Reshaping a nanobody against the nitroimidazole reductase NimA

The starting design was a nanobody of 114 residues that the model could not seat reliably on its target, the nitroimidazole reductase NimA from Nocardiaceae. All structures and binding effects described here, however believable, were computed rather than measured.

Target sequence: MSEPVTHPGGEPLSEDRCWEHLATSNLGRLIVVVEGRPEVFPVNYAVGDRTVVFRTGEGDKLAELTVYPNIAFEVDHVDETLAWSVVLHGRARTLTHYDEIQRAEELDLHAWAPGEKYNFVVIEPADLTGRRFTRTPA

Starting nanobody: QVQLVESGGGLVQAEGSLRLSCLVSGDIELLPNAGWYRQAPGKQREFVARINYKNETKYADSVRGRFTISKDNSKKTLYLQMGSLQPEDTAVYYCRLQVYGIYWGQGTQVTVSS

Predicted starting complex, target first:
Amino acid sequence: MSEPVTHPGGEPLSEDRCWEHLATSNLGRLIVVVEGRPEVFPVNYAVGDRTVVFRTGEGDKLAELTVYPNIAFEVDHVDETLAWSVVLHGRARTLTHYDEIQRAEELDLHAWAPGEKYNFVVIEPADLTGRRFTRTPA
Amino acid sequence: QVQLVESGGGLVQAEGSLRLSCLVSGDIELLPNAGWYRQAPGKQREFVARINYKNETKYADSVRGRFTISKDNSKKTLYLQMGSLQPEDTAVYYCRLQVYGIYWGQGTQVTVSS
């Protein structure tokens, strides 16, 4: 069957659909600008309460600042039947409050070595945009 | 907007079986991260089982081998098959869905008599 009218670059996703798609993946790219230069960090993430959360380890460049006020975060997926992408703009900050850290510990983040020290970084969105391209098999 | 409604609870003899269902309604297409929790009288709510978008599952040690979580995205339903039930499994069972927030069902009572 034909899909709804498509646009160049796929059909737009609503904010709720963007979050729904983000919750089905665990690898994204954080983009920060440092002294005019974009830096890209692949991160393993989980979706919190309309937030993106990931761990940073001791010595990570991301651990050097407690707040990144202007960031982008991108996740995409491609298989034989569909492709989608979500781009989020917002800020990133390291969690310091016990209640936030405790909630972050309950997320299904990727495995990590026992005994390693880490912090949680939360991405607080200002906006999300997403696209989905549905492939129609013959 | 999103609602979770559990069913399938009841009274069962020890060593018996029950299947719990959790119907998800509302404006949602996927069941990416879902699970079951339980709360016995006088105890804190505890983790029972979870299943993610990749169908990877995890179980509390107390139920491993006896309980099986599954889901059916087309029916928007999460299941918990409970076998070899014991009196200590008596609790209110809650389903949980994590998408762009955390949603809980109202709970369904499971009572296992000796």

Residues were numbered sequentially along each chain, without an antibody numbering scheme. The swaps fell in the nanobody's three binding loops, CDR1, CDR2 and CDR3, and each mutant was built from the running best and compared with it.

The first mutant combined Ile28 to Lys and Leu30 to His in CDR1 with Gln98 to Tyr in CDR3. With the starting design unplaced, none of the old residues had identifiable partners. Predicted binding was weaker, and the swaps were dropped. This mutant had no dependable pose either, so contacts could not show which swap was responsible.

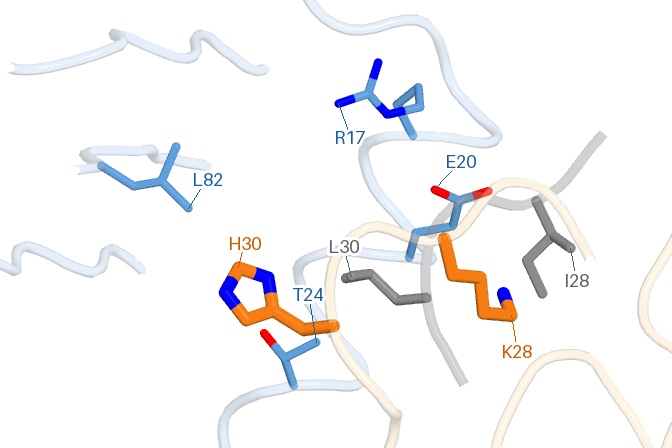
Leu30 to His and Ile28 to Lys, with old side chains in gray, new ones in orange, and target Arg17, Glu20, Thr24 and Leu82 in blue. Throughout, dashed lines are the polar contacts of just the one model drawn; only those that persist from model to model count as bonds in the text.

Tyr53 to Thr replaced a CDR2 ring, whose contacts were unknown, with a small polar side chain. Predicted affinity was about the same, and the starting design remained the running best. The placement stayed uncertain, but the ring seemed to contribute little at this stage.

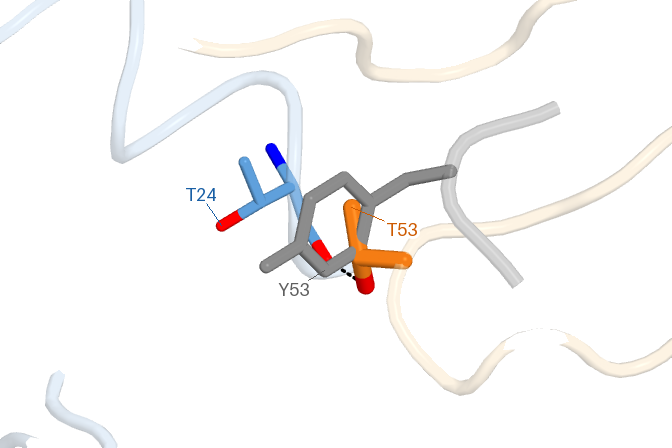
Tyr53 to Thr, shown with target Thr24.

In CDR3, Tyr100 to Leu exchanged another tyrosine without assigned partners for a branched hydrocarbon. By the model, this mutant was less likely to bind, so tyrosine stayed. The ring or its hydroxyl may have been useful, though no clear pose emerged to support that reading.

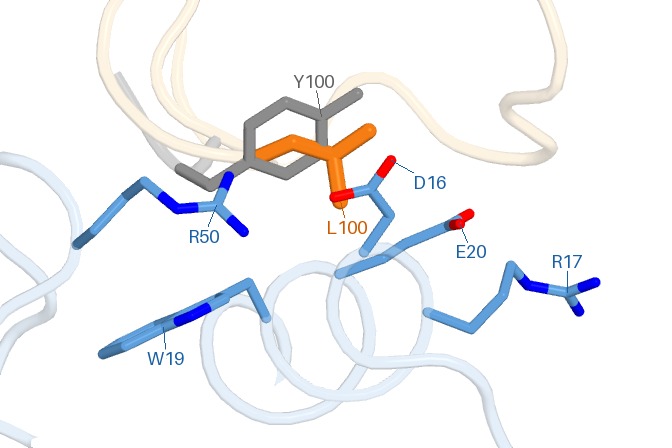
Tyr100 to Leu, with target Asp16, Arg17, Trp19, Glu20 and Arg50.

Tyr53 to Ile put a purely hydrophobic side chain at the still unplaced CDR2 position. Predicted binding hardly moved, and the swap was not kept. Again no contacts could be trusted, but the similar results for tyrosine, threonine and isoleucine suggested a tolerant position.

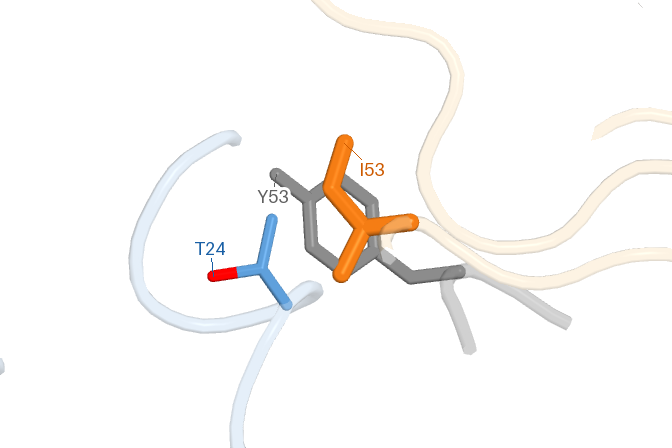
Tyr53 to Ile, shown with target Thr24.

Pro32 to Gln traded a rigid CDR1 residue, its neighbors on the target unknown, for a flexible amide. Predicted affinity was lower, and proline was retained. The pose remained unresolved. Because proline restricts the backbone, one possible reason was a loosening of the loop.

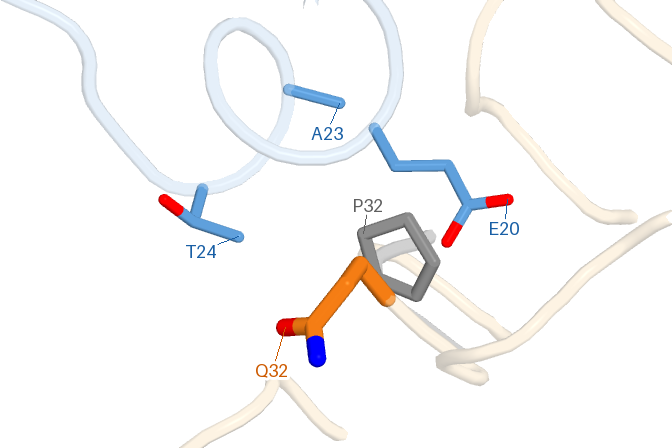
Pro32 to Gln, with target Glu20, Ala23 and Thr24.

Lys54 to Tyr replaced a positively charged CDR2 residue, also without known partners, with an aromatic one. Predicted binding was stronger, and this mutant became the running best. The nanobody now took a definite pose, with Tyr54 resting against target Thr24 and His77. A broad ring probably suited that patch better than a mobile, charged chain, which is costly to withdraw from water.

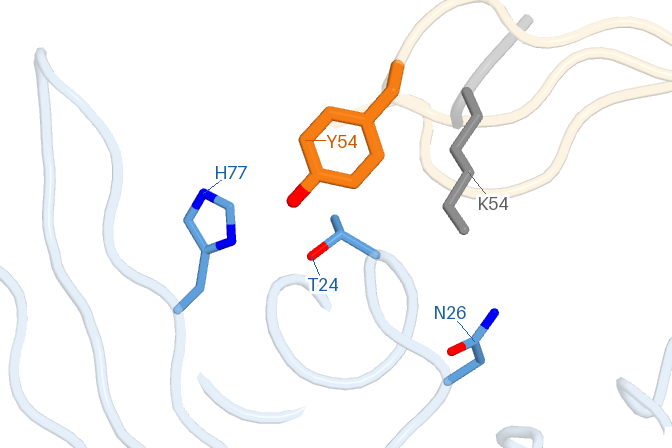
Lys54 to Tyr, with target Thr24, Asn26 and His77.

Glu29 to Asn shortened and neutralized a CDR1 side chain. The glutamate had lain against target Arg17 and made a backbone hydrogen bond to target Glu20, whose negative charge sat close to its own. The model judged the mutant less likely to bind, and it was discarded. It no longer had a reliable pose. Any relief of repulsion was apparently outweighed, perhaps because the longer, acidic side chain suited the neighboring arginine.

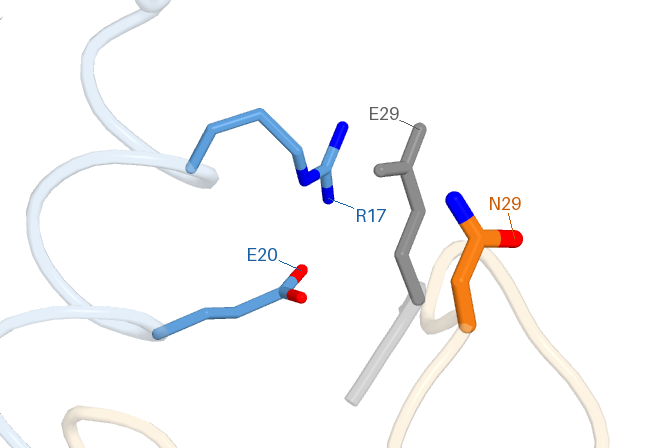
Glu29 to Asn, laid onto the earlier design's pose, with target Arg17 and Glu20.

Gln98 to Asn took one methylene from a CDR3 amide that had hydrogen bonded to the backbone of target Val47. Predicted affinity was higher, and Asn98 joined Tyr54 in the running best. Asparagine kept the same bond. Elsewhere, binder Tyr100 gained hydrogen bonds to target Arg17 and Glu20, while binder Ile28 eased away from that glutamate. The shorter link may have let CDR3 settle more favorably beside the target's helix.

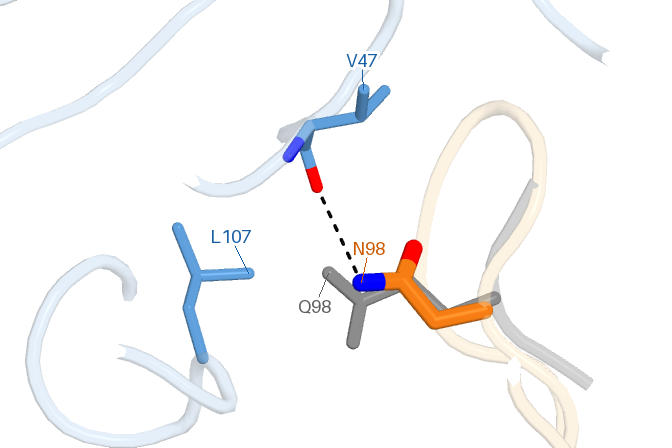
Gln98 to Asn, with target Val47 and Leu107.

Tyr100 to Asp introduced a small acid in CDR3. The tyrosine had touched target Asp16, Trp19, Glu20 and Arg50, hydrogen bonded to target Arg17 and Glu20, and paired its backbone with that of target Arg50. Binding was predicted to be weaker, leaving the running best unchanged. The nanobody adopted a different pose, in which Asp100 only grazed target Val67, Ala92 and Arg93. Losing the ring while adding negative charge near two target acids plausibly unsettled the earlier arrangement, at least with the rest of the loop as it was.

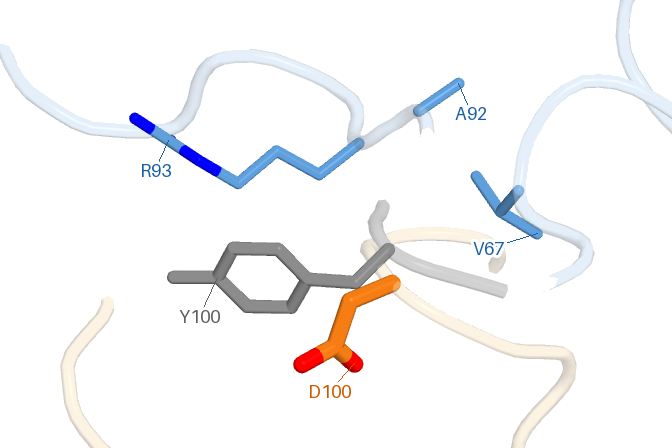
Tyr100 to Asp, with the old binder laid onto the new pose, and target Val67, Ala92 and Arg93.

Asn33 to Pro altered a CDR1 residue that had hydrogen bonded to the backbone of target Ala23. Predicted affinity was far lower, so asparagine stayed. The model could no longer place the nanobody with any certainty. Proline cannot donate a hydrogen bond and permits few backbone angles, and either property could have disrupted this part of the loop.

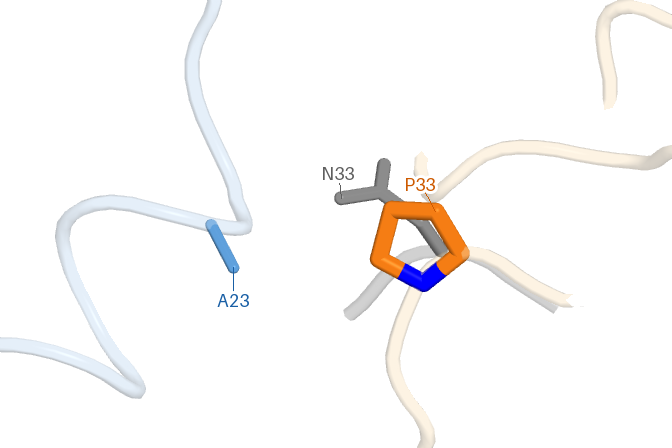
Asn33 to Pro, shown with target Ala23.

Three CDR3 swaps then came together: Asn98 to His, Tyr100 to Asp and Gly101 to Arg. Asn98 had bonded to the backbone of target Val47, Tyr100 had spanned the target's helix and its Arg50, and Gly101 had shared a backbone hydrogen bond with target Gly48. Predicted binding was far stronger, and all three entered the running best.

His98 now bonded to the backbones of both target Val47 and Gly48. Asp100 lay against target Trp19 and Arg50, keeping the backbone pairing with that arginine and adding a salt bridge to it. Arg101 lay along target Asp49 and Arg50, forming a salt bridge with the former despite the like charge of the latter. Meanwhile, binder Tyr54 lost its contacts with target His77, and binder Arg96 lost a hydrogen bond to the backbone of target Glu106. The likely gain was a matching of adjacent opposite charges across the two loops. Aspartate alone had lowered predicted affinity, so its effect appeared to depend on its neighbors, and no single swap could take the credit.

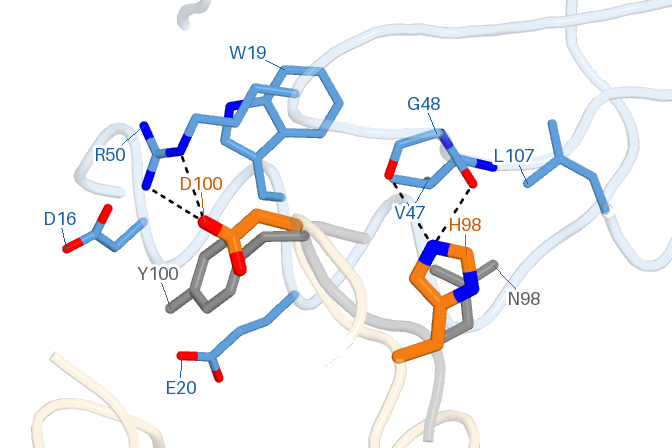
Tyr100 to Asp and Asn98 to His, with target residues including Trp19, Val47, Gly48 and Arg50.

Pro32 to Met placed a long, flexible side chain where proline had nestled against target Ala23 and Thr24. By the model, the mutant was far less likely to bind, and it was set aside. Methionine kept both contacts and reached target Glu20, and binder Glu29 gained a salt bridge with target Arg17. However, binder Leu30 lost its backbone bond to target Glu20 and its packing against target Glu20 and His21. Consistent with the earlier glutamine result, proline seemed to hold the loop in a shape that served its neighbors.

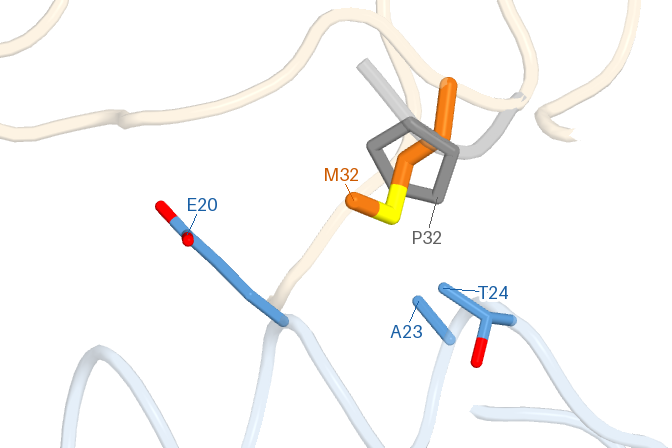
Pro32 to Met, with target Glu20, Ala23 and Thr24.

Another mutant joined Ile28 to Ala, Glu29 to Lys and Val99 to Ile. Ile28 had only brushed target Arg17 and Glu20, Glu29 had engaged both, and Val99 had leaned on that same Glu20. Predicted affinity came out lower, and none was carried forward. Ala28 skimmed target Glu20, Ile99 still pressed against it, and Lys29 touched both target residues and kept its backbone bond. Yet binder Leu30 lost its own backbone bond and its contact with target His21. That disturbance, or a lysine beside an arginine, might have been the cost, but the swaps could not be separated.

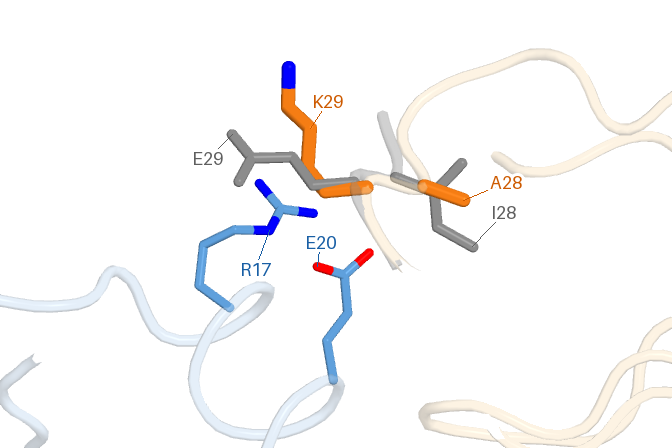
Glu29 to Lys and Ile28 to Ala, with target Arg17 and Glu20.

Leu30 to Pro changed the CDR1 residue that had covered target Glu20 and His21 and bonded to that glutamate through its backbone. The result was far weaker predicted binding, and leucine was kept. Pro30 made no lasting contact with the target, and binder Pro32 slipped off target Thr24. Proline lacks both leucine's reach and its backbone amide hydrogen, and it probably bent the loop away from the helix.

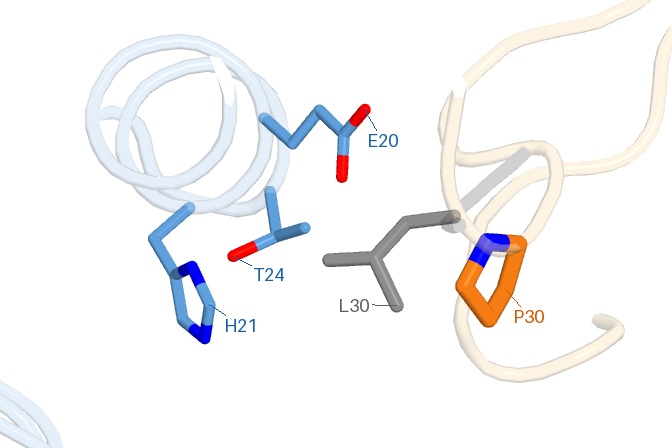
Leu30 to Pro, with target Glu20, His21 and Thr24.

Glu29 to Phe, Pro32 to Gln and His98 to Arg were tried together. On the target, Glu29 had contacted Arg17 and Glu20, Pro32 had touched Ala23 and Thr24, and His98 had bonded to Val47 and Gly48. The model rated this mutant far less likely to bind, so the running best stood. Phe29 scarcely reached target Glu20, while Gln32 kept proline's contacts and bonded to that glutamate's backbone. Arg98 kept only the Val47 bond, but lay against target Leu107 and formed a salt bridge with target Asp108. Binder Leu30 lost its packing on the helix. The new polar contacts apparently could not offset a disturbed CDR1, although no one swap could be blamed.

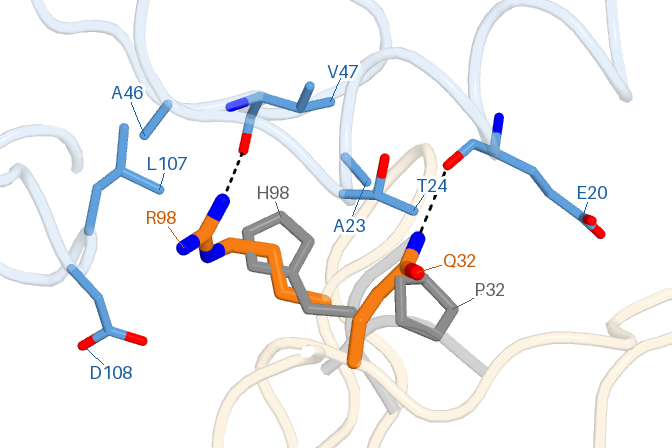
His98 to Arg and Pro32 to Gln, with target residues including Glu20, Ala23, Thr24, Val47, Leu107 and Asp108.

Leu30 to Phe put an aromatic ring where leucine had met target Glu20 and His21. Predicted affinity was essentially unchanged, and leucine remained. Phenylalanine covered both residues and target Thr24 but lacked the backbone hydrogen bond, while binder Glu29 gained a salt bridge with target Arg132. Gains and losses may have balanced, suggesting that the bond was dispensable when a bulky side chain maintained the packing.

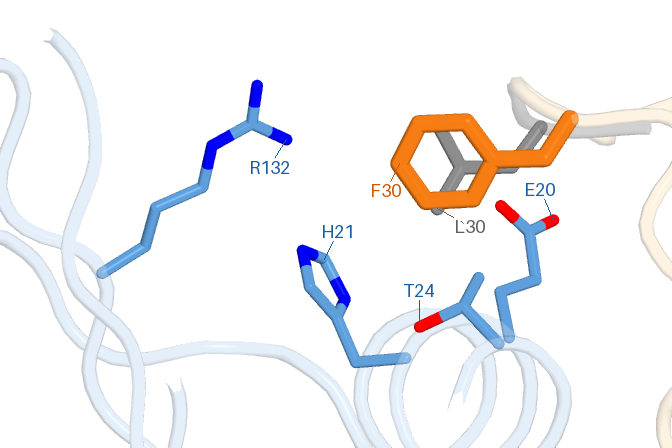
Leu30 to Phe, with target Glu20, His21, Thr24 and Arg132.

The best design overall differed from the start by Lys54 to Tyr, Gln98 to His, Tyr100 to Asp and Gly101 to Arg. Its predicted binding was far stronger than that of the starting nanobody, and its interface was modelled with confidence.

Best design: QVQLVESGGGLVQAEGSLRLSCLVSGDIELLPNAGWYRQAPGKQREFVARINYYNETKYADSVRGRFTISKDNSKKTLYLQMGSLQPEDTAVYYCRLHVDRIYWGQGTQVTVSS

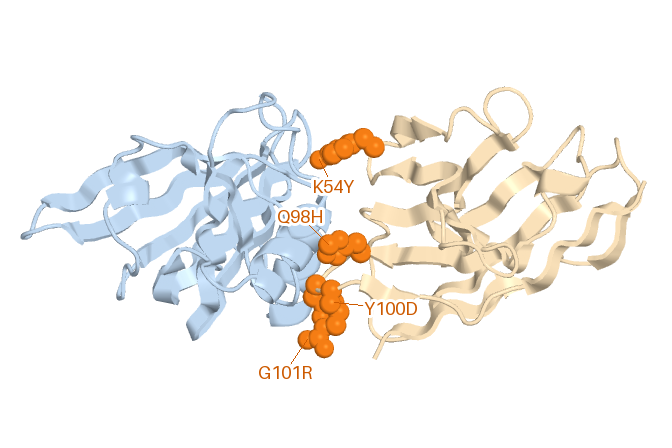
The whole final complex, with the target in pale blue, the binder in pale orange and side chains that differ from the start as orange spheres.

The predictions favored a binder that held both the target's helix from Asp16 to Thr24 and its loop from Val47 to Arg50. Against that loop, CDR3 did best with a hydrogen bonding side chain at 98, an acid at 100 and a base at 101, supplied as a set by histidine, aspartate and arginine. Binder Val99 added packing against target Glu20.

Along the helix, the predictions favored keeping CDR1 as it began: glutamate at 29, a bulky hydrophobic residue such as leucine or phenylalanine at 30, proline at 32 and asparagine at 33. Two salt bridges, binder Asp27 with target Arg17 and binder Arg50 with target Asp108, were present but never tested by a swap. In CDR2, Tyr53 touched target Thr24. Tyrosine at 54 had raised predicted affinity early on, though it was not among the final contacts.

The changes to avoid, by the model, were proline at binder positions 30 or 33, replacement of Pro32 or Glu29, and leucine or aspartate alone at 100. Extra contacts, even salt bridges, did not raise predicted affinity in any mutant where binder residue 30 lost packing against the helix.